User: What chemical problem does this site pose? The target is a Bet v I/Major latex protein domain-containing protein from Panicoideae grasses, possibly just one domain of it, and the binder is a 63-residue helical miniprotein.

Target sequence: MMKGSKGHELEADVPASELWKIYGTLRFVALVHELLPLVVHQVEVVRGDGSVGTVIKVTFPPGNPCVQTYSEEFVKIDDENRVKEAAVIEGDLLSLGFITYVTRFQITEKGPSSSVITSTVEYEYHDGRPELEAAASTAPLAAAA

Starting binder: SVREKIRELQRNMPRMSREEIQREAARLYREVLEGPDDEREELAAEFFNLIHKIIANAVERRR

A model of the two together, with the target as the first chain:
Amino acid sequence: MMKGSKGHELEADVPASELWKIYGTLRFVALVHELLPLVVHQVEVVRGDGSVGTVIKVTFPPGNPCVQTYSEEFVKIDDENRVKEAAVIEGDLLSLGFITYVTRFQITEKGPSSSVITSTVEYEYHDGRPELEAAASTAPLAAAA
Amino acid sequence: SVREKIRELQRNMPRMSREEIQREAARLYREVLEGPDDEREELAAEFFNLIHKIIANAVERRR
């Protein structure tokens, strides 16, 4: 069993509470689709209202090389610490060979009008699939993008 | 380079319209997907940061 994690941070000139209204709800995927329709072709709420247990299905533009669609379930929404985790439950990321694939967003207050957005992917795959380590970095682009 | 174009979009974004951001982001997305395999990991990370900056920009401008 191979396990890995990739993470990035960026700063934003937006209060943490305002960003959390987007990142901690269904507004995030809706806004990504609204702002980037040529990157995220379709988002479907399969079930749920944005709370834990919500399942969404993301579809990418035709012709994406590796991942066309996947579904994820919201498995953690911590409003106090502003953390959201979503686990892939179906689709091309699992067909590619990942046993688990979890995205995490955390919004940290930097000042009254500034925040840090931390975006992390955590994943597992079988021994003997070392090519998936490199693909883990590109799979989020194909999956998210 | 694609990395430089991504960072240039981030710098210019406050002065760009929604439609301009959409077009440039879509173009860069395709360049990352079609780019060389040995750079794709780093460029994917840069592009994900770009997505988050686009979100933050939109939230800031609509507050």

Model: The binder has to cover a largely hydrophobic surface spread over helices, strands and loops, while accommodating the polar groups scattered through it. Its helices 2 and 3 face that surface. Every structure and binding effect here is computed, and none is measured. Each mutant is compared with the parent, meaning the best design so far.

User: Give me a call on R40Y+I55H+E60K+R63L: keep, cut, or indifferent?

Model: Cut; predicted binding worsens. Y40 still touches target T138, K60 gains a salt bridge with target D13, and L63 meets target E18. On helix 3, H55 puts a polar ring among target Y23, F28, L31, V32 and L35. Burying it may cost more than the new contacts repay, though the changes aren't separated.

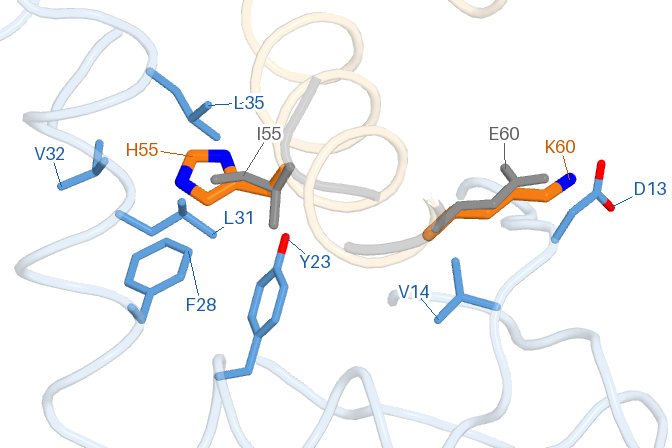
I55H and E60K near target D13, Y23, F28 and V32, with old side chains gray, new ones orange and target residues blue. Only one of the repeated predictions is pictured each time, with dashes for its possible hydrogen bonds; some don't hold up in repeat predictions, and the text doesn't count them.

User: Weaker or stronger: the binder with K53V?

Model: Neither, by prediction. Valine on helix 3 lies against target L10 as lysine did, so the charge seems dispensable. The parent stays.

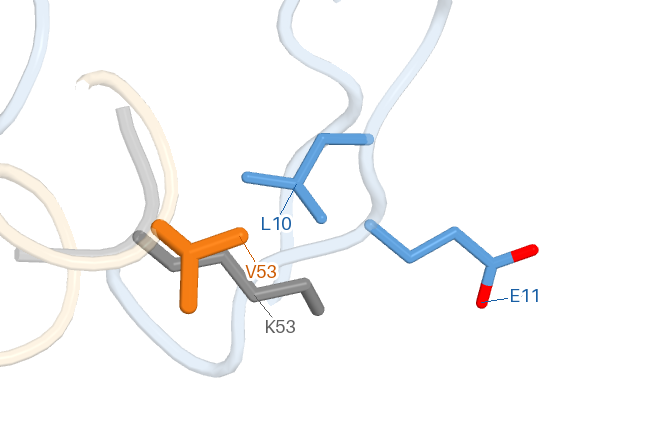
K53V beside target L10 and E11.

User: Would the binder hold the target more firmly with R30K+L33F+F48L+I51M?

Model: No, less firmly in the prediction. K30 makes no lasting contact, F33 shifts from target P65 to A139 and A142, and L48 trades target P140 for T138, leaving M51 to reach P140. Binder Q22 and Y29 lose hydrogen bonds, which may contribute.

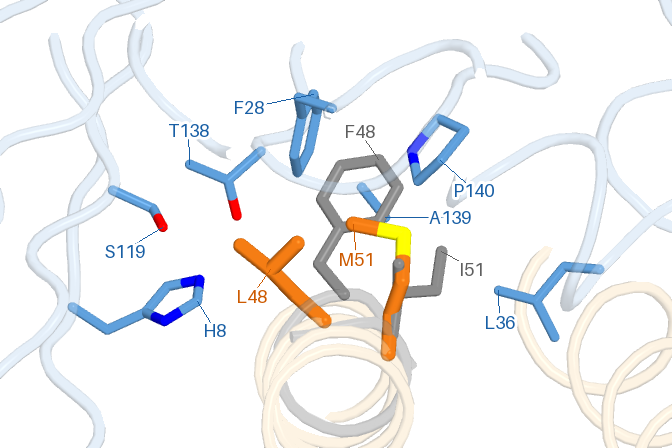
F48L and I51M near target L36, T138 and P140.

User: Keep, cut, or indifferent on F48M?

Model: Keep; predicted binding improves, and this mutant becomes the parent. Phenylalanine on helix 3 rested on target P140, whereas methionine reaches target H8, F105 and A139. Binder N49 also gains a hydrogen bond to target H8. A flexible, unbranched side chain probably fits this space better than a rigid ring.

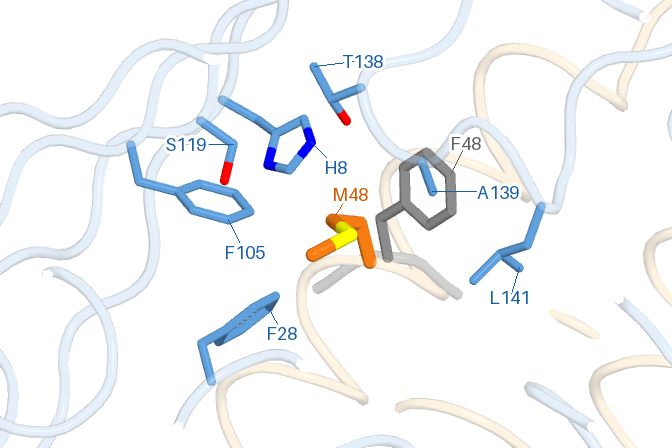
F48M among target H8, F105 and A139.

User: Is A25L+F47L+K53R+R63I weaker or stronger?

Model: Much weaker, as modelled. L25 only grazes target L36, R53 stays on target L10, and I63 picks up target P15 and E18. On helix 3, however, L47 loses phenylalanine's contacts with target V39 and L141, and binder Y29 loses its hydrogen bond to target N64. The missing ring is a plausible cause.

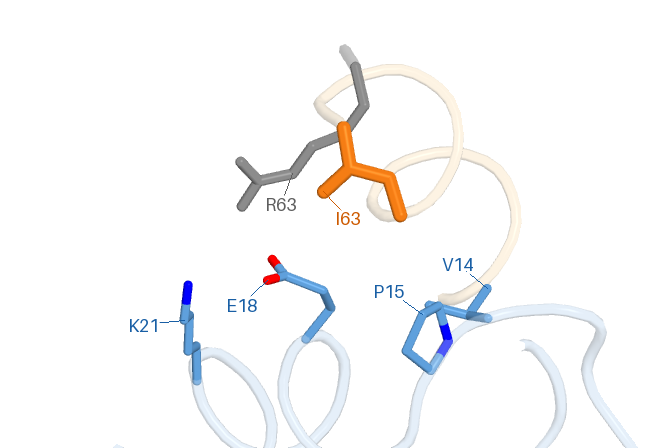
R63I near target P15 and E18.

User: Would R30I give a firmer hold?

Model: No, a looser one is predicted. Arginine on helix 2 only brushed target G63 and N64, and isoleucine has no steady partner. Binder M48 also slips off target H8 and F105, but the local contacts don't explain why.

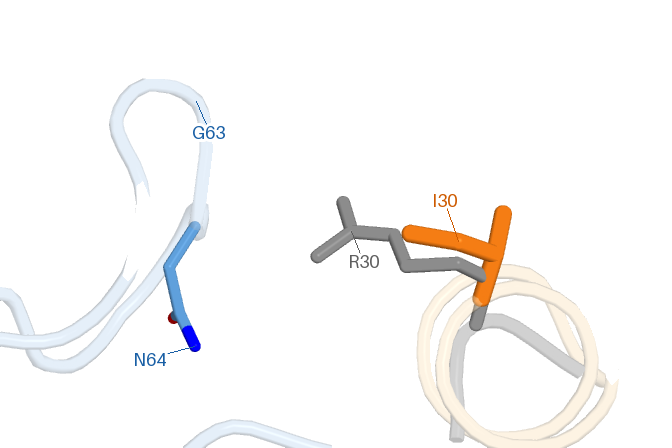
R30I near target G63 and N64.

User: What's the call on R40M+A45E+F47H+A56I?

Model: Cut; predicted binding worsens sharply. M40 reaches target T138, E45 hydrogen-bonds to target S137, and I56 meets target A12 and I117. Yet H47 scarcely reaches target V39 and L141. A smaller, polar ring probably replaces phenylalanine poorly on that greasy patch, though other changes could contribute.

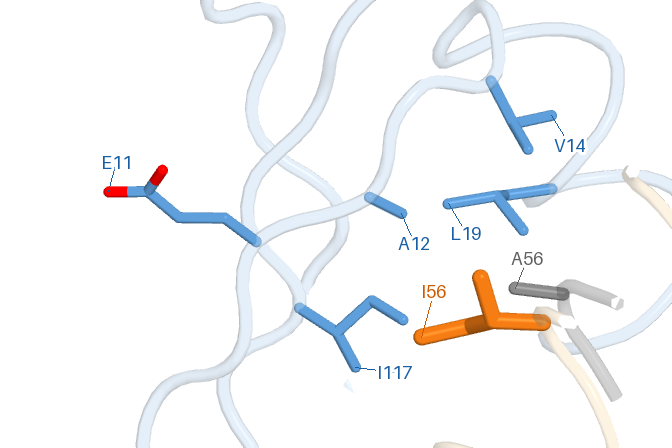
A56I near target A12 and I117.

User: Weaker or stronger with Q22N?

Model: Neither, as computed. Glutamine on helix 2 touched target P37. The shorter asparagine nestles against target L36, P37 and L38 and hydrogen-bonds to the L38 backbone. Contacts lost along helix 3 may offset that, and the parent keeps glutamine.

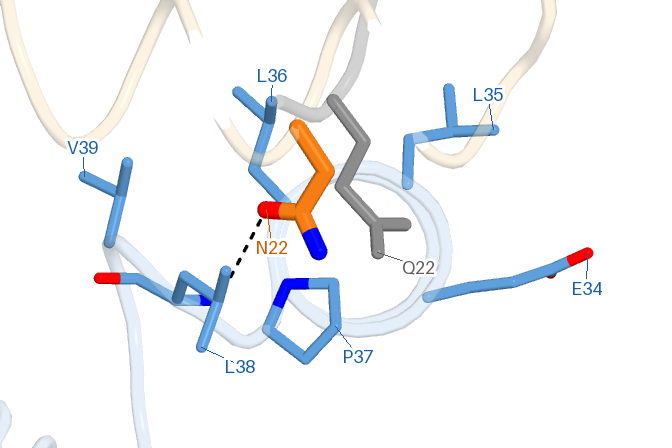
Q22N beside target L36, P37 and L38.

User: Would A45Q+I54V+R62Y+R63N hold on more firmly?

Model: No, less firmly, the prediction says. V54 keeps isoleucine's contacts with target L35 and L36, while Y62 and N63 find no partner, so relieving the repulsion between binder R62 and target R27 isn't enough. Q45 loses alanine's close fit to target H8, and binder M48 leaves target H8 and F105. Disturbing the contacts with these strands may be the cost.

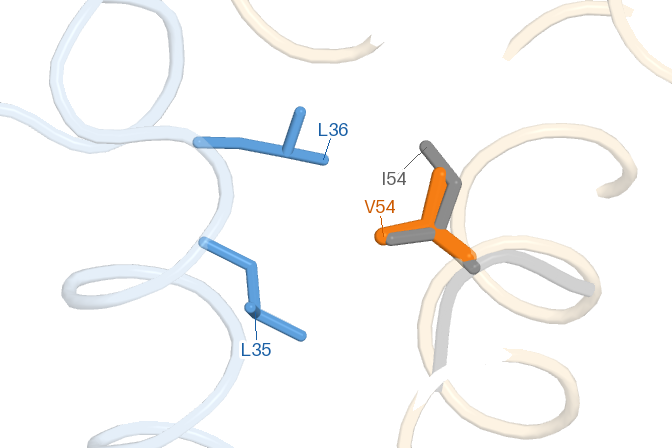
I54V against target L35 and L36.

User: Keep, cut, or indifferent on Y29M?

Model: Indifferent; predicted binding is flat, so tyrosine stays. Methionine on helix 2 still covers target V39 and L141, but gives up hydrogen bonds to target N64 and the L141 backbone. Hydrophobic contact therefore seems to matter more here than those bonds.

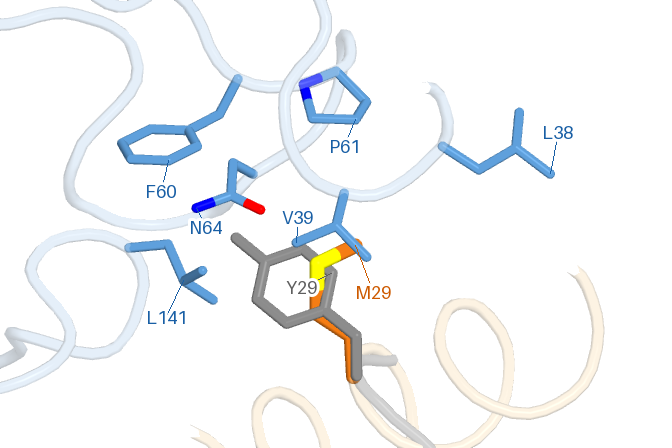
Y29M near target V39, N64 and L141.

User: Weaker or stronger: R18N+Q22N+I54V+A56V?

Model: Stronger by prediction, and all four changes pass into the new parent. N18 gives up arginine's salt bridge with target E34, N22 again bonds to the target L38 backbone, V54 stays on target L35 and L36, and V56 fills out toward target A12. Binder I51 and I55 gain target V32 and F28, respectively. Helix 3 may sit more snugly, but no single change can take the credit, and Q22N alone made no clear difference.

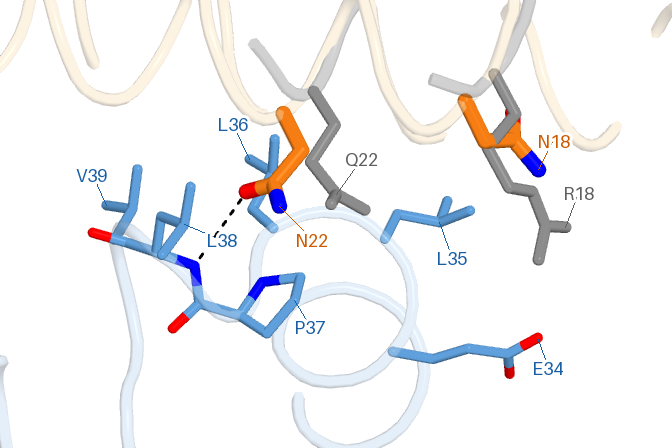
Q22N and R18N along target E34 to V39.

User: Would the hold be firmer with I21M+N22F+M48L+I55F?

Model: No, it is predicted to be far weaker. The binder has no reliable placement, so new contacts can't be read. In the parent, N22 bonds to the target backbone, M48 reaches target F105, and I55 is enclosed by target I22, Y23, F28, L31 and V32. Bulky rings might crowd the interface, but that is conjecture.

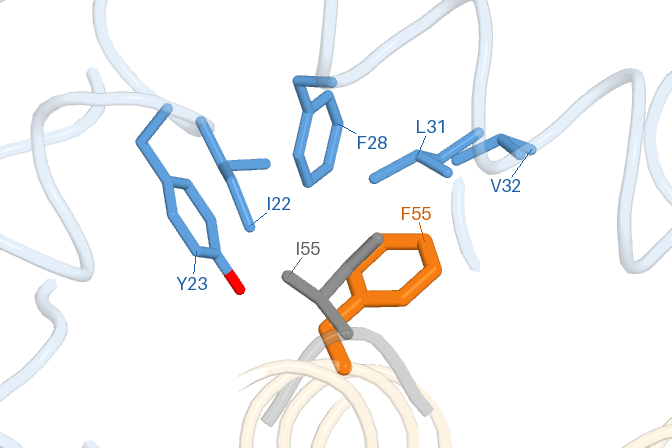
I55F with target I22, Y23, F28, L31 and V32.

User: Your call on Q10M?

Model: Indifferent; predicted binding holds level. Glutamine on helix 1 had no steady contact, and methionine merely skims target L10. The parent stays.

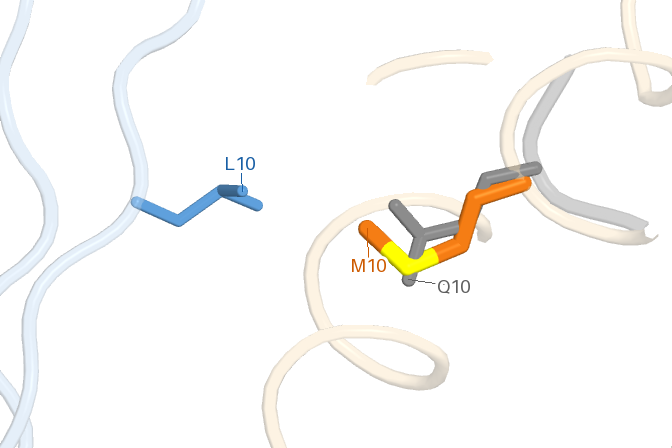
Q10M near target L10.

User: Is V59I weaker or stronger?

Model: Neither, as modelled. Late in helix 3, isoleucine keeps valine's contact with target V14 and adds target I22. There seems to be room for the extra carbon but little reward, so valine remains.

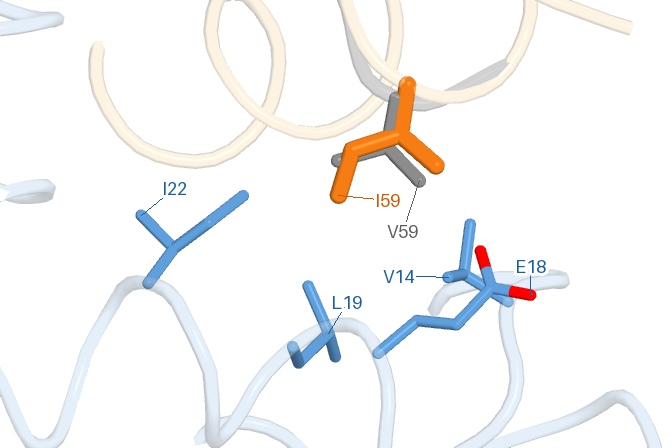
V59I near target V14 and I22.

User: Would A45S hold the target more firmly?

Model: No, about as firmly as before, by prediction. Serine on helix 3 sits against target H8 like alanine, and its hydroxyl gains no bond to the target. Either small residue seems to fit, and alanine stays.

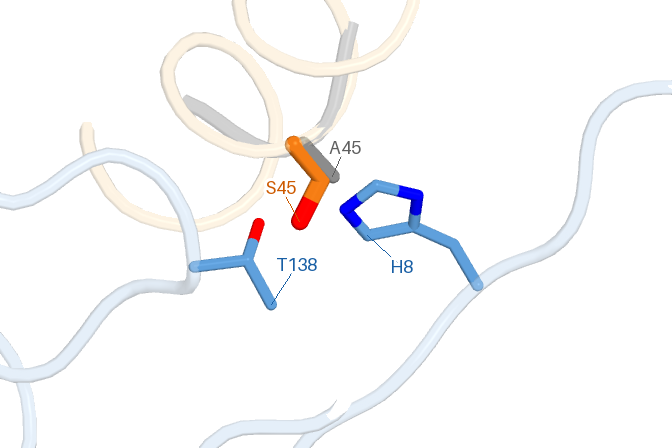
A45S near target H8 and T138.

User: Keep, cut, or indifferent on Y29R+R40A+F47M+V54A?

Model: Cut; predicted binding falls steeply. R29 leaves target V39 and L141 to bond with the backbone of target P61 and P62. M47 keeps target L141 but loses V39, A54 loses target L35, and A40 touches nothing steadily. Stripping so much hydrophobic cover probably outweighs the new hydrogen bonds.

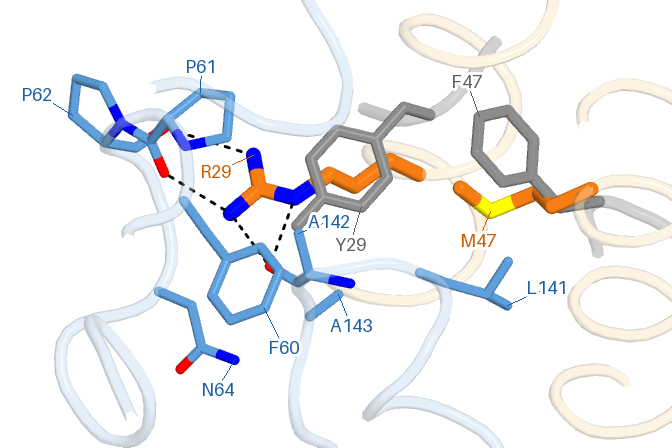
Y29R and F47M near target P61, P62 and L141.

User: Weaker or stronger with Y29F+E41K+I55L+E60M?

Model: Weaker, as computed. F29 loses tyrosine's hydrogen bonds and, unlike methionine earlier, also leaves target L141. K41 replaces a salt bridge to target K6 with a like charge. L55 loses target I22 and L31, suggesting that shape matters as well as greasiness, and M60 only grazes target D13 and V14. Any of these could contribute.

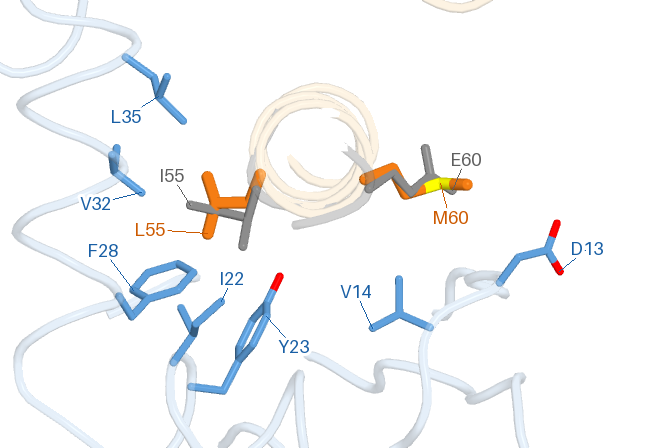
I55L and E60M near target V14, I22, Y23 and V32.

User: Would N18Y+M48T+N49V+V54Q give a firmer hold?

Model: No, a looser one is expected. Y18 settles on target L35, but the short T48 retains only target H8, and V49 cannot make asparagine's hydrogen bonds to target H8 and the E9 backbone. Q54 puts a polar amide against target L35 and L36. Lost reach and poorer chemical matching are both plausible causes.

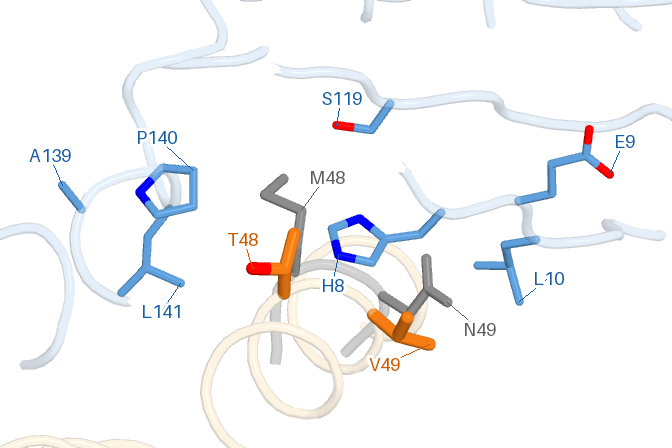
M48T and N49V near target H8, E9 and A139.

User: Which design is best overall?

Model: The current parent, carrying R18N+Q22N+F48M+I54V+A56V. It is predicted to bind far better than the starting design, with a confidently modelled interface.

Final binder: SVREKIRELQRNMPRMSNEEINREAARLYREVLEGPDDEREELAAEFMNLIHKVIVNAVERRR

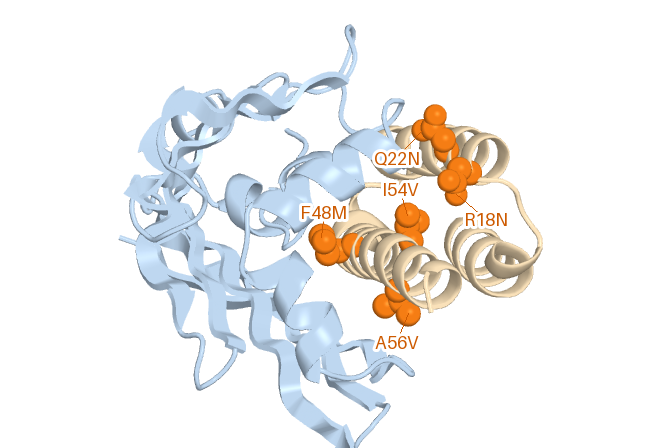
The final complex, with the target pale blue, the binder pale orange and side chains that differ from the start as orange spheres.

User: So what does this target want from a binder?

Model: The predictions favor a well-fitted hydrophobic face on helix 3, supported by helix 2. The clearest evidence is for methionine at binder position 48, reaching target H8 and F105. They also favor F47 and either tyrosine or methionine at 29 to cover target V39 and L141, and I55 in the hollow around target Y23, F28 and V32. Modest aliphatic side chains at 54, 56 and 59 suit target L35 and L36, A12, and V14, respectively, and 45 does well staying small.

Polar residues in the best design have specific partners: binder N22 with the target L38 backbone, E41 with target K6, N49 with target H8 and the E9 backbone, and H52 with target Y23 and S119. Their individual worth isn't established.

The predictions argue against isoleucine at 30, replacing F47 or I55, shortening M48, putting polar groups on the hydrophobic patches, and placing positive charge beside target K6. Apart from R30I, those warnings come from mutants with several changes, so they remain inferences.